# Varying an antibody Fv against a bacterial transcriptional regulator

The target is a transcriptional regulator from Gammaproteobacteria, or possibly one domain of it. The modelled site lies mainly on its N-terminal helices and their connecting loops.

Target sequence: MINKALRLIRQYHSVSIATLSAEFELSREQLIALESGQKPIDKKLLQKYSDKFDIPMSSLIMFSESIKNEGRISKKFRKLMASKVIDIAEWALERHEKKIQT

Starting antibody Fv: VH: EVQLVQSGAEVKKPGASVKVSCKASGYTFVRYLMHWVRQAPGQGLEWIGGINPIFGTTKYRQKFQGRVTMTADTSTSTVYMELSSLRSEDTAVYYCARQAGDDPYGYTDGYMDVWGQGTLVTVSS VL: DVQVTQSPSSLSASVGDRVTITCRSSQSDPSKHASMLYSWYLHKPGKAPQLLIYEASKRASGVPDRFSGSGSGTDFTLTISSLQPEDFATYYCMQALGYPYTFGQGTKVEIK

Structure prediction before any mutation:
Amino acid sequence: MINKALRLIRQYHSVSIATLSAEFELSREQLIALESGQKPIDKKLLQKYSDKFDIPMSSLIMFSESIKNEGRISKKFRKLMASKVIDIAEWALERHEKKIQT
Amino acid sequence: EVQLVQSGAEVKKPGASVKVSCKASGYTFVRYLMHWVRQAPGQGLEWIGGINPIFGTTKYRQKFQGRVTMTADTSTSTVYMELSSLRSEDTAVYYCARQAGDDPYGYTDGYMDVWGQGTLVTVSS
Amino acid sequence: DVQVTQSPSSLSASVGDRVTITCRSSQSDPSKHASMLYSWYLHKPGKAPQLLIYEASKRASGVPDRFSGSGSGTDFTLTISSLQPEDFATYYCMQALGYPYTFGQGTKVEIK
């Protein structure tokens, strides 16, 4: 689920695949494969997301773990996470609800 | 048919505010970033800012920071740009433009593929 | 912020002429993938801007094949192989490497 967490963080910040892949020195196709889960995300890449979006690596990992538990943001998650990551998580839950309704 | 339809021309006095709308149709509104670009008489195209329709998060060119507010209404598929403290140099045609990138990952591309017809804003005393 | 500078700022040409417009980016040390973030637009008075070239070299749908784009790194070129009467307009390059997005100052192509 780390791939989904990273995609959501990029989307929340309005950064295109084209922009981020060029900045990370990847092709568009390589970044799509990483964010879709077709290719594994290594620590170097995870650090690039952490640096780019100013989110600690521990917060990225915890966000990835909370995505596994669809529909709910735990009290423990709220206490440990930066408000930016909580906003992204709530956005993801709201977006999922809108897709179901349509 | 993908379309961006903007509100009509505005005439304003210096110091006033203007709010221009841009209604999108023919595509999934929330999956595309929207931008505002203007052209003053005798000048080139100038990027003002952009908005993410789901979050309402915005990016503005620094010269407009504090004077511009962009909002989106997902229920009507409409983006708004409000520019305050108008000056004569704000006289321009204002365009909305969609950033390309239609896929399930959203926001894949880096160019403006669809443009609104433009809205003339005239600031005169 | 990344700036893009076009050359020339204006030119006079006749129908049938070959026209070349350049766009230089202020980006230092560009990625080999950065070219996909440059695009070209045509703008006529009273009309909306129109996408001509995306990803430095790809023609947008419906754009005649006399328009071509090329370039990499920091240097990009728009070429009109045989200028037509409808091509007298102002042309802009744009970078989307990061916010703010920026346009070149424009190249006005006028009747000689």

Heavy-chain residues carry the prefix H:, light-chain residues L:, and target residues no prefix. Numbering is sequential along each chain. Every structure and outcome here comes from a computed prediction of the interface, not from measurement.

## 1. Positions H:52 and L:37

The first mutant changes N to S at position H:52 and L to H at position L:37. Predicted binding is much weaker than for the starting design, which is kept.

H:N52 hydrogen-bonds to S14 and the Q11 backbone, while L:L37 rests against A18 and T19. The mutant cannot be placed reliably. Serine may be too short for those bonds, and histidine too polar for that patch, but their effects cannot be separated.

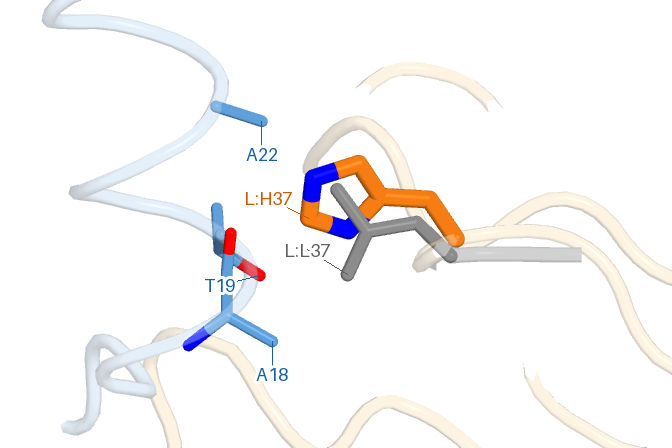
L to H at position L:37, overlaid on the earlier pose near A18, T19 and A22, with the old side chain gray, the new one orange and target residues blue. These views use one predicted model apiece and draw its polar contacts as dashes; the text goes by what most predictions agree on, which may be fewer bonds.

## 2. Positions H:33 and H:108

Changing L to Q at position H:33 and T to Y at position H:108 is expected to hurt, so the starting design stays.

H:L33 lies against S14. H:T108 touches I17 and forms a backbone-to-backbone hydrogen bond with A18. The new contacts are uncertain, though a bulky tyrosine could disturb this close approach, and glutamine makes a nonpolar contact polar.

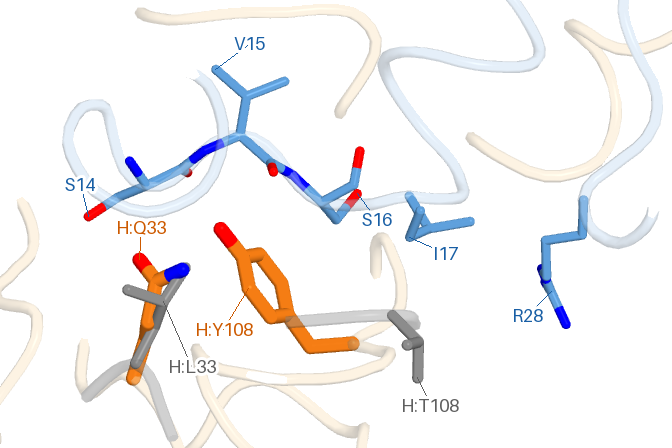
T to Y at position H:108 and L to Q at position H:33, with S14 to I17 and R28.

## 3. Positions L:29 and L:33

With D to L at position L:29 and H to Y at position L:33, the modelled interaction gets stronger. This becomes the best design so far.

L:D29 has no stable contact, whereas leucine reaches A22 and E23. Tyrosine keeps histidine's packing against A22, E25, L26 and S27 but gives up its hydrogen bond to the S27 backbone. Elsewhere, L:K58 approaches the similarly charged R28, and H:Y105 leaves I32. Replacing an acid with a nonpolar group near E23 plausibly helps, although either mutation could be responsible.

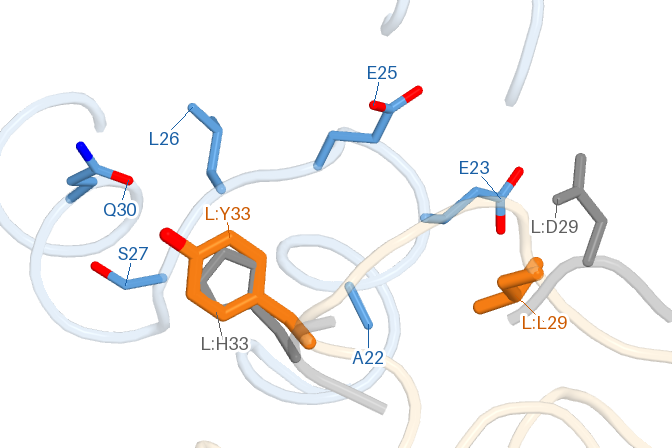
H to Y at position L:33 and D to L at position L:29, with A22, E23 and E25 to S27.

## 4. Positions H:104 and L:37

The pairing of P to V at position H:104 and L to S at position L:37 is predicted to be very damaging and is dropped.

H:P104 only grazes I100, while L:L37 covers A18 and T19. No dependable pose emerges. A small, polar serine might leave that patch uncovered, and valine might also alter the heavy-chain loop.

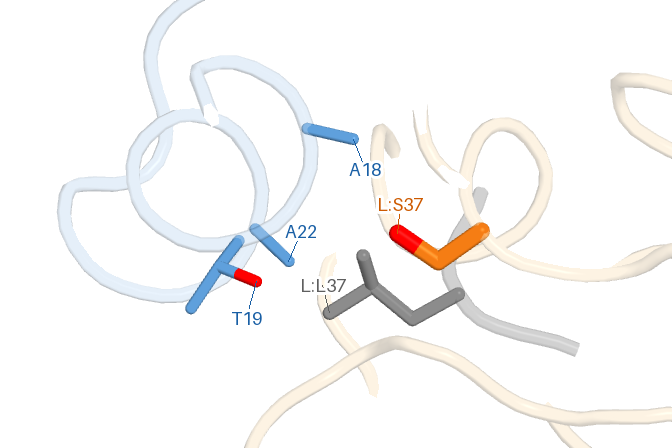
L to S at position L:37, beside A18, T19 and A22.

## 5. Positions H:108 and L:96

This mutant carries T to Y at position H:108 and A to D at position L:96. Its predicted binding is far weaker, and neither mutation is kept.

Both original residues make backbone hydrogen bonds, H:T108 to A18 and L:A96 to T19. The mutant's arrangement is unresolved, but such close contacts may leave little room for a ring or a charge.

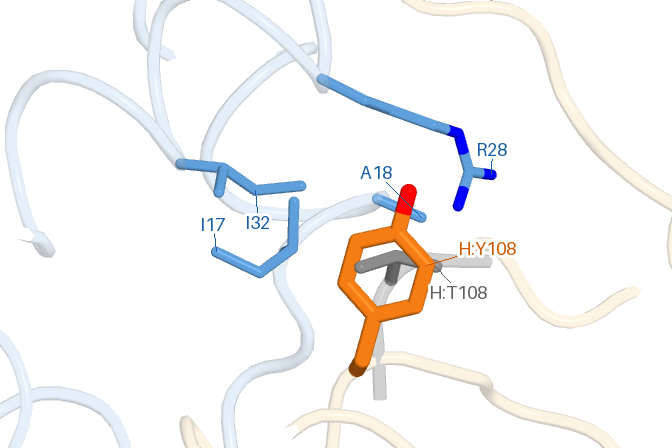
T to Y at position H:108, among I17, A18, R28 and I32.

## 6. Positions H:30 and L:36

Combining V to N at position H:30 with M to Y at position L:36 is predicted to be advantageous. Both are carried forward.

H:30 stays peripheral, brushing K99 before and T102 after. L:Y36 retains methionine's packing against A18 and R28 and adds a hydrogen bond to the R28 backbone. Tyrosine offers both a broad surface and a hydroxyl, making it the likelier contributor, though it is not tested alone.

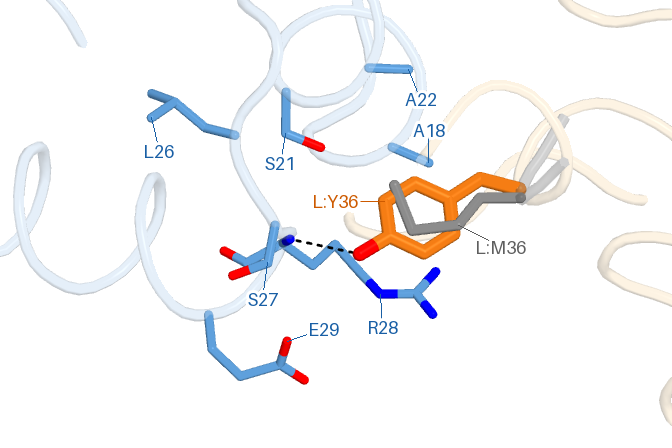
M to Y at position L:36, near A18, S21, S27 and R28.

## 7. Position L:37

A single mutation, L to M at position L:37, makes the modelled interaction much weaker. Leucine stays.

Both side chains touch A18 and T19, so the contacts do not explain the loss. Leucine's branched shape may fit better than flexible methionine, which suggests that being hydrophobic is not enough here.

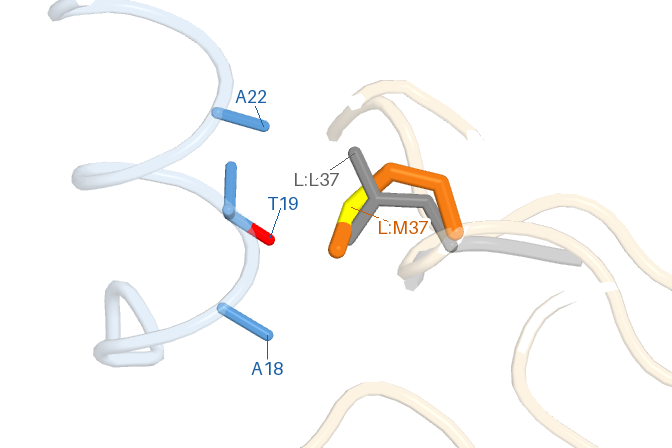
L to M at position L:37, with A18, T19 and A22.

## 8. Position H:55

Mutating F to E at position H:55 is expected to hurt greatly, and phenylalanine is retained.

In the best design so far, the ring lies against W91 and R95. The mutant has no trustworthy pose. Although glutamate could in principle pair with arginine, it probably cannot replace the aromatic surface and is costly to shield from water.

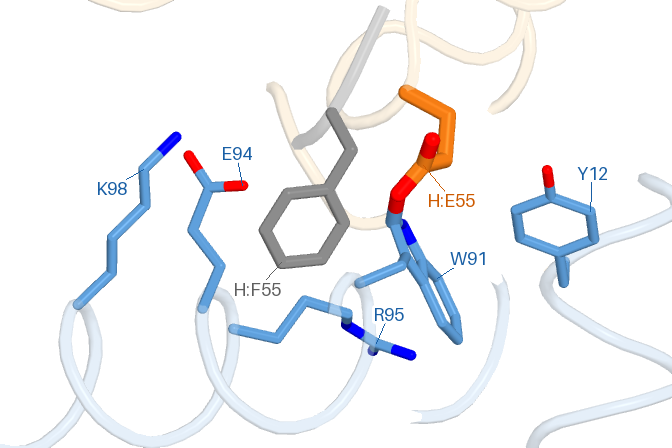
F to E at position H:55, near Y12, W91, E94 and R95.

## 9. Positions H:32 and L:36

After Y to H at position H:32 and Y to D at position L:36, predicted binding is weaker. Both tyrosines stay.

Neither residue at H:32 contacts the target consistently. L:D36 forms a salt bridge with R28 but loses the ring's packing and its hydrogen bond to the R28 backbone. L:L29 also leaves A22 and E23, while L:S31 meets E25. The new charge pair seems insufficient to offset these losses.

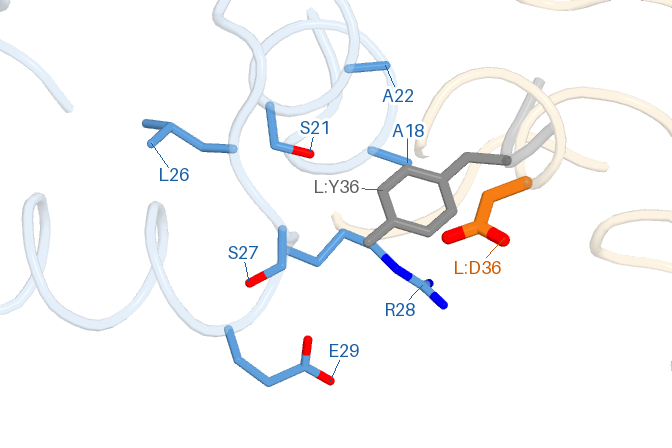
Y to D at position L:36, with A18, S27, R28 and E29.

## 10. Positions H:33 and L:36

Here L to V at position H:33 accompanies Y to D at position L:36. The pair is predicted to be severely damaging and is set aside.

The original residues contact S14 and the A18–R28 surface, respectively; the new contacts cannot be assigned. The larger loss than in mutant 9 hints that the shorter valine is a poor substitute, although the two mutants also differ at H:32.

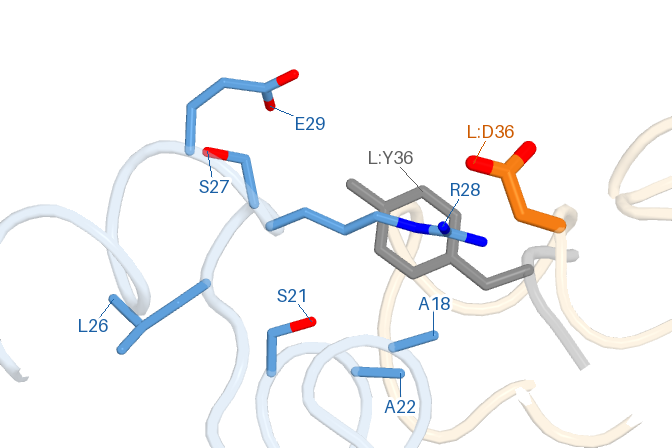
Y to D at position L:36, near A18, S21, A22 and R28.

## 11. Positions L:33 and L:56

The modelled interaction gets weaker with Y to H at position L:33 and A to G at position L:56, so neither is adopted.

Histidine still touches A22, L26 and S27 but misses E25. L:56 has no steady contact in either form. L:P30 and L:S31 gain packing on E25 and A22, respectively, yet L:Y36 loses its bond to the R28 backbone. Tyrosine may seat the loop better, though glycine's flexibility could also matter.

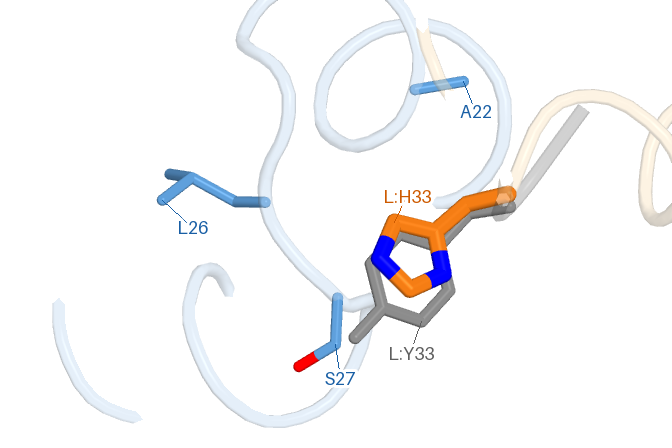
Y to H at position L:33, with the old binder overlaid on the new pose beside A22, L26 and S27.

## 12. Positions H:33 and L:55

Together, L to D at position H:33 and E to I at position L:55 are expected to hurt badly. The best design so far is unchanged.

Aspartate puts a charge where leucine meets S14, and isoleucine cannot make the salt bridge that joins L:E55 to R28. Either could account for the loss, and the mutant's pose is too uncertain to interpret.

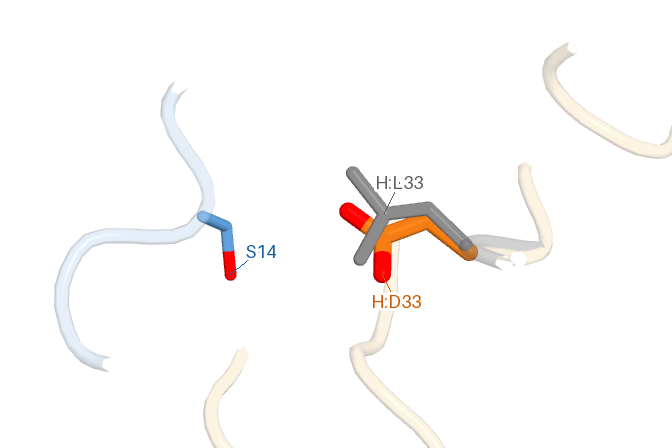
L to D at position H:33, overlaid on the earlier pose beside S14.

## 13. Positions H:33 and H:105

Introducing L to K at position H:33 and Y to F at position H:105 leaves predicted binding much weaker. Both are discarded.

H:Y105 lies against R7 and S36, and its backbone bonds to R10. Phenylalanine could in principle preserve these contacts, so suspicion falls on the charged lysine near S14. Without a reliable pose or separate mutants, however, the missing hydroxyl cannot be ruled out.

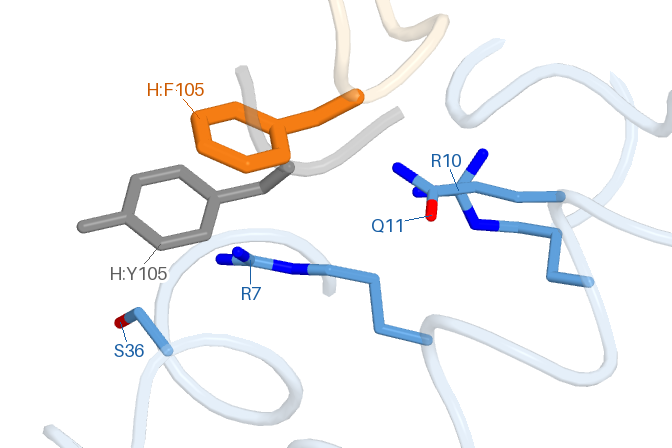
Y to F at position H:105, among R7, R10, Q11 and S36.

## 14. Position H:104

On its own, P to D at position H:104 is expected to help, and it joins the best design so far.

Proline skims R7 and Q11, and aspartate only skims R7. The gains appear nearby: H:Y105 now touches I17 and hydrogen-bonds to E35, while the H:Y107 backbone bonds to R10. Aspartate may let the loop settle differently, and its charge may suit the neighborhood of R7, although no salt bridge appears.

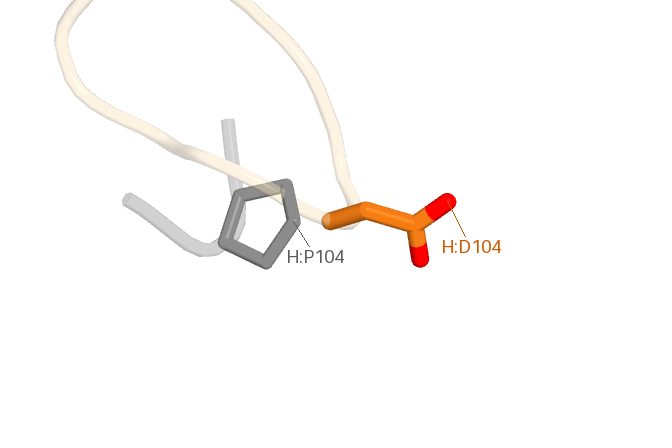
P to D at position H:104, with no target residue close enough to be drawn.

## 15. Positions H:33 and L:37

This mutant changes L to V at position H:33 and L to V at position L:37. The modelled interaction gets far weaker, so both leucines remain.

H:V33 still meets S14, while L:V37 keeps A18 but loses T19. Elsewhere, L:L29 leaves E23, L:Y36 gains S21, and L:K58 moves away from R28. Valine's shorter reach may loosen the fit, but these modest shifts only partly explain so large a loss.

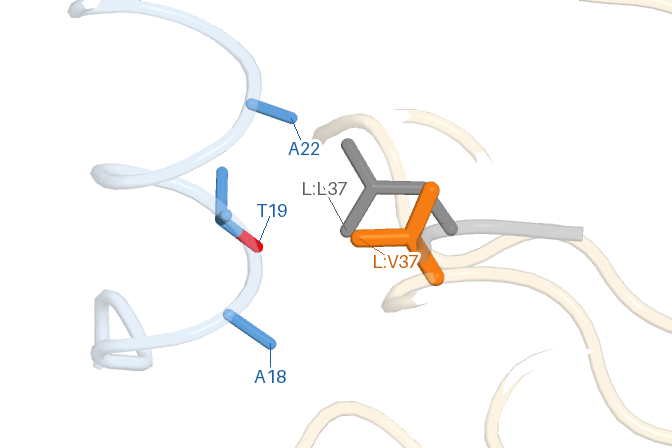
L to V at position L:37, next to A18, T19 and A22.

## 16. Positions H:105 and H:110

Changing Y to D at position H:105 and G to R at position H:110 is predicted to be highly damaging. Neither is carried forward.

H:Y105 spreads across R7, I17 and I32 and bonds to E35, while H:G110 just brushes A18. The mutant cannot be positioned with confidence. Aspartate removes the ring and could repel E35, and arginine may crowd the space beside A18.

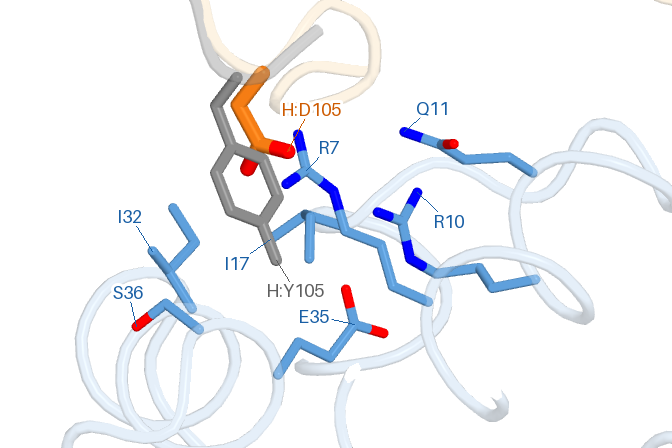
Y to D at position H:105, overlaid on the earlier pose near R7, I17, I32 and E35.

## 17. Positions L:30 and L:33

With P to E at position L:30 and Y to M at position L:33, predicted binding is much weaker, and the mutant is dropped.

L:P30 lightly touches E25, and L:Y33 covers A22 and E25 to S27. The new contacts are unclear. Glutamate might repel E25 or relax the loop, while methionine lacks tyrosine's flat face.

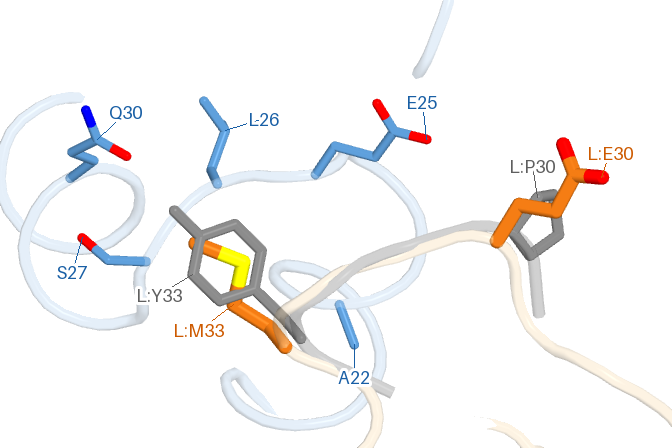
Y to M at position L:33 and P to E at position L:30, with A22, E25 to S27 and Q30.

## 18. Positions L:31 and L:58

The combination of S to Y at position L:31 and K to Y at position L:58 is expected to hurt and is not kept.

L:Y31 trades serine's hydrogen bond to the A22 backbone for packing against A22 and E23, the same contacts that L:L29 loses. L:Y58 removes a positive charge near R28 but makes no lasting contact. The ring at L:31 appears to displace a useful neighbor.

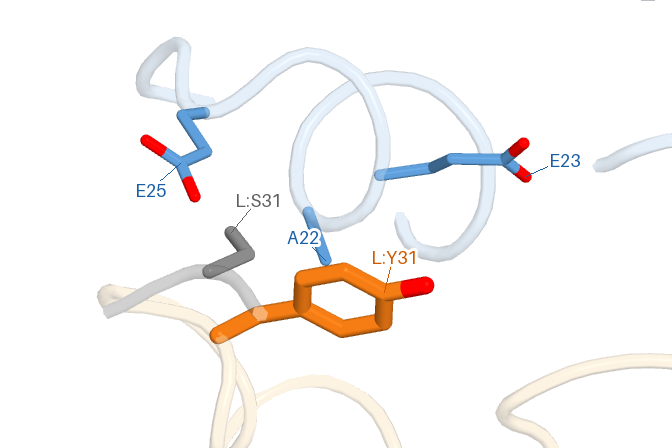
S to Y at position L:31, beside A22, E23 and E25.

## The resulting design

Mutant 14 is the best overall, with predicted binding far stronger than at the start and a moderately confident modelled interface. It carries V to N at position H:30, P to D at position H:104, D to L at position L:29, H to Y at position L:33 and M to Y at position L:36.

Final sequence: VH: EVQLVQSGAEVKKPGASVKVSCKASGYTFNRYLMHWVRQAPGQGLEWIGGINPIFGTTKYRQKFQGRVTMTADTSTSTVYMELSSLRSEDTAVYYCARQAGDDDYGYTDGYMDVWGQGTLVTVSS VL: DVQVTQSPSSLSASVGDRVTITCRSSQSLPSKYASYLYSWYLHKPGKAPQLLIYEASKRASGVPDRFSGSGSGTDFTLTISSLQPEDFATYYCMQALGYPYTFGQGTKVEIK

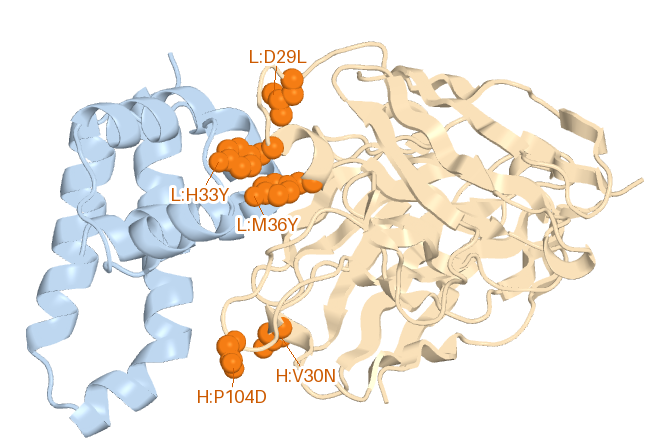
The final complex, with the target pale blue, the binder pale orange and side chains that differ from the start as orange spheres.

## What this target wants from a binder

On the light chain, the predictions favor leucine at L:37 against A18 and T19, where even methionine is very damaging. They also favor leucine at L:29 beside A22 and E23, tyrosine at L:33 across E25 to S27, and tyrosine at L:36 against A18 and R28, although these preferences come from paired mutations. A small L:S31 bonds to the A22 backbone, and an acidic L:E55 pairs with R28.

On the heavy chain, the predictions favor phenylalanine over glutamate at H:55 and aspartate over proline at H:104. H:Y105 supplies a ring against R7, I17 and I32 and a hydrogen bond to E35. H:Y107 and H:T108 pair their backbones with I17 and A18, H:N52 bonds to the Q11 backbone, and H:L33 covers S14. Every mutant replacing that leucine fares worse, though always alongside another mutation.

Overall, the predictions argue against exchanging packed rings for acids, shortening the contact leucines or making them polar, and adding bulk where the backbones meet.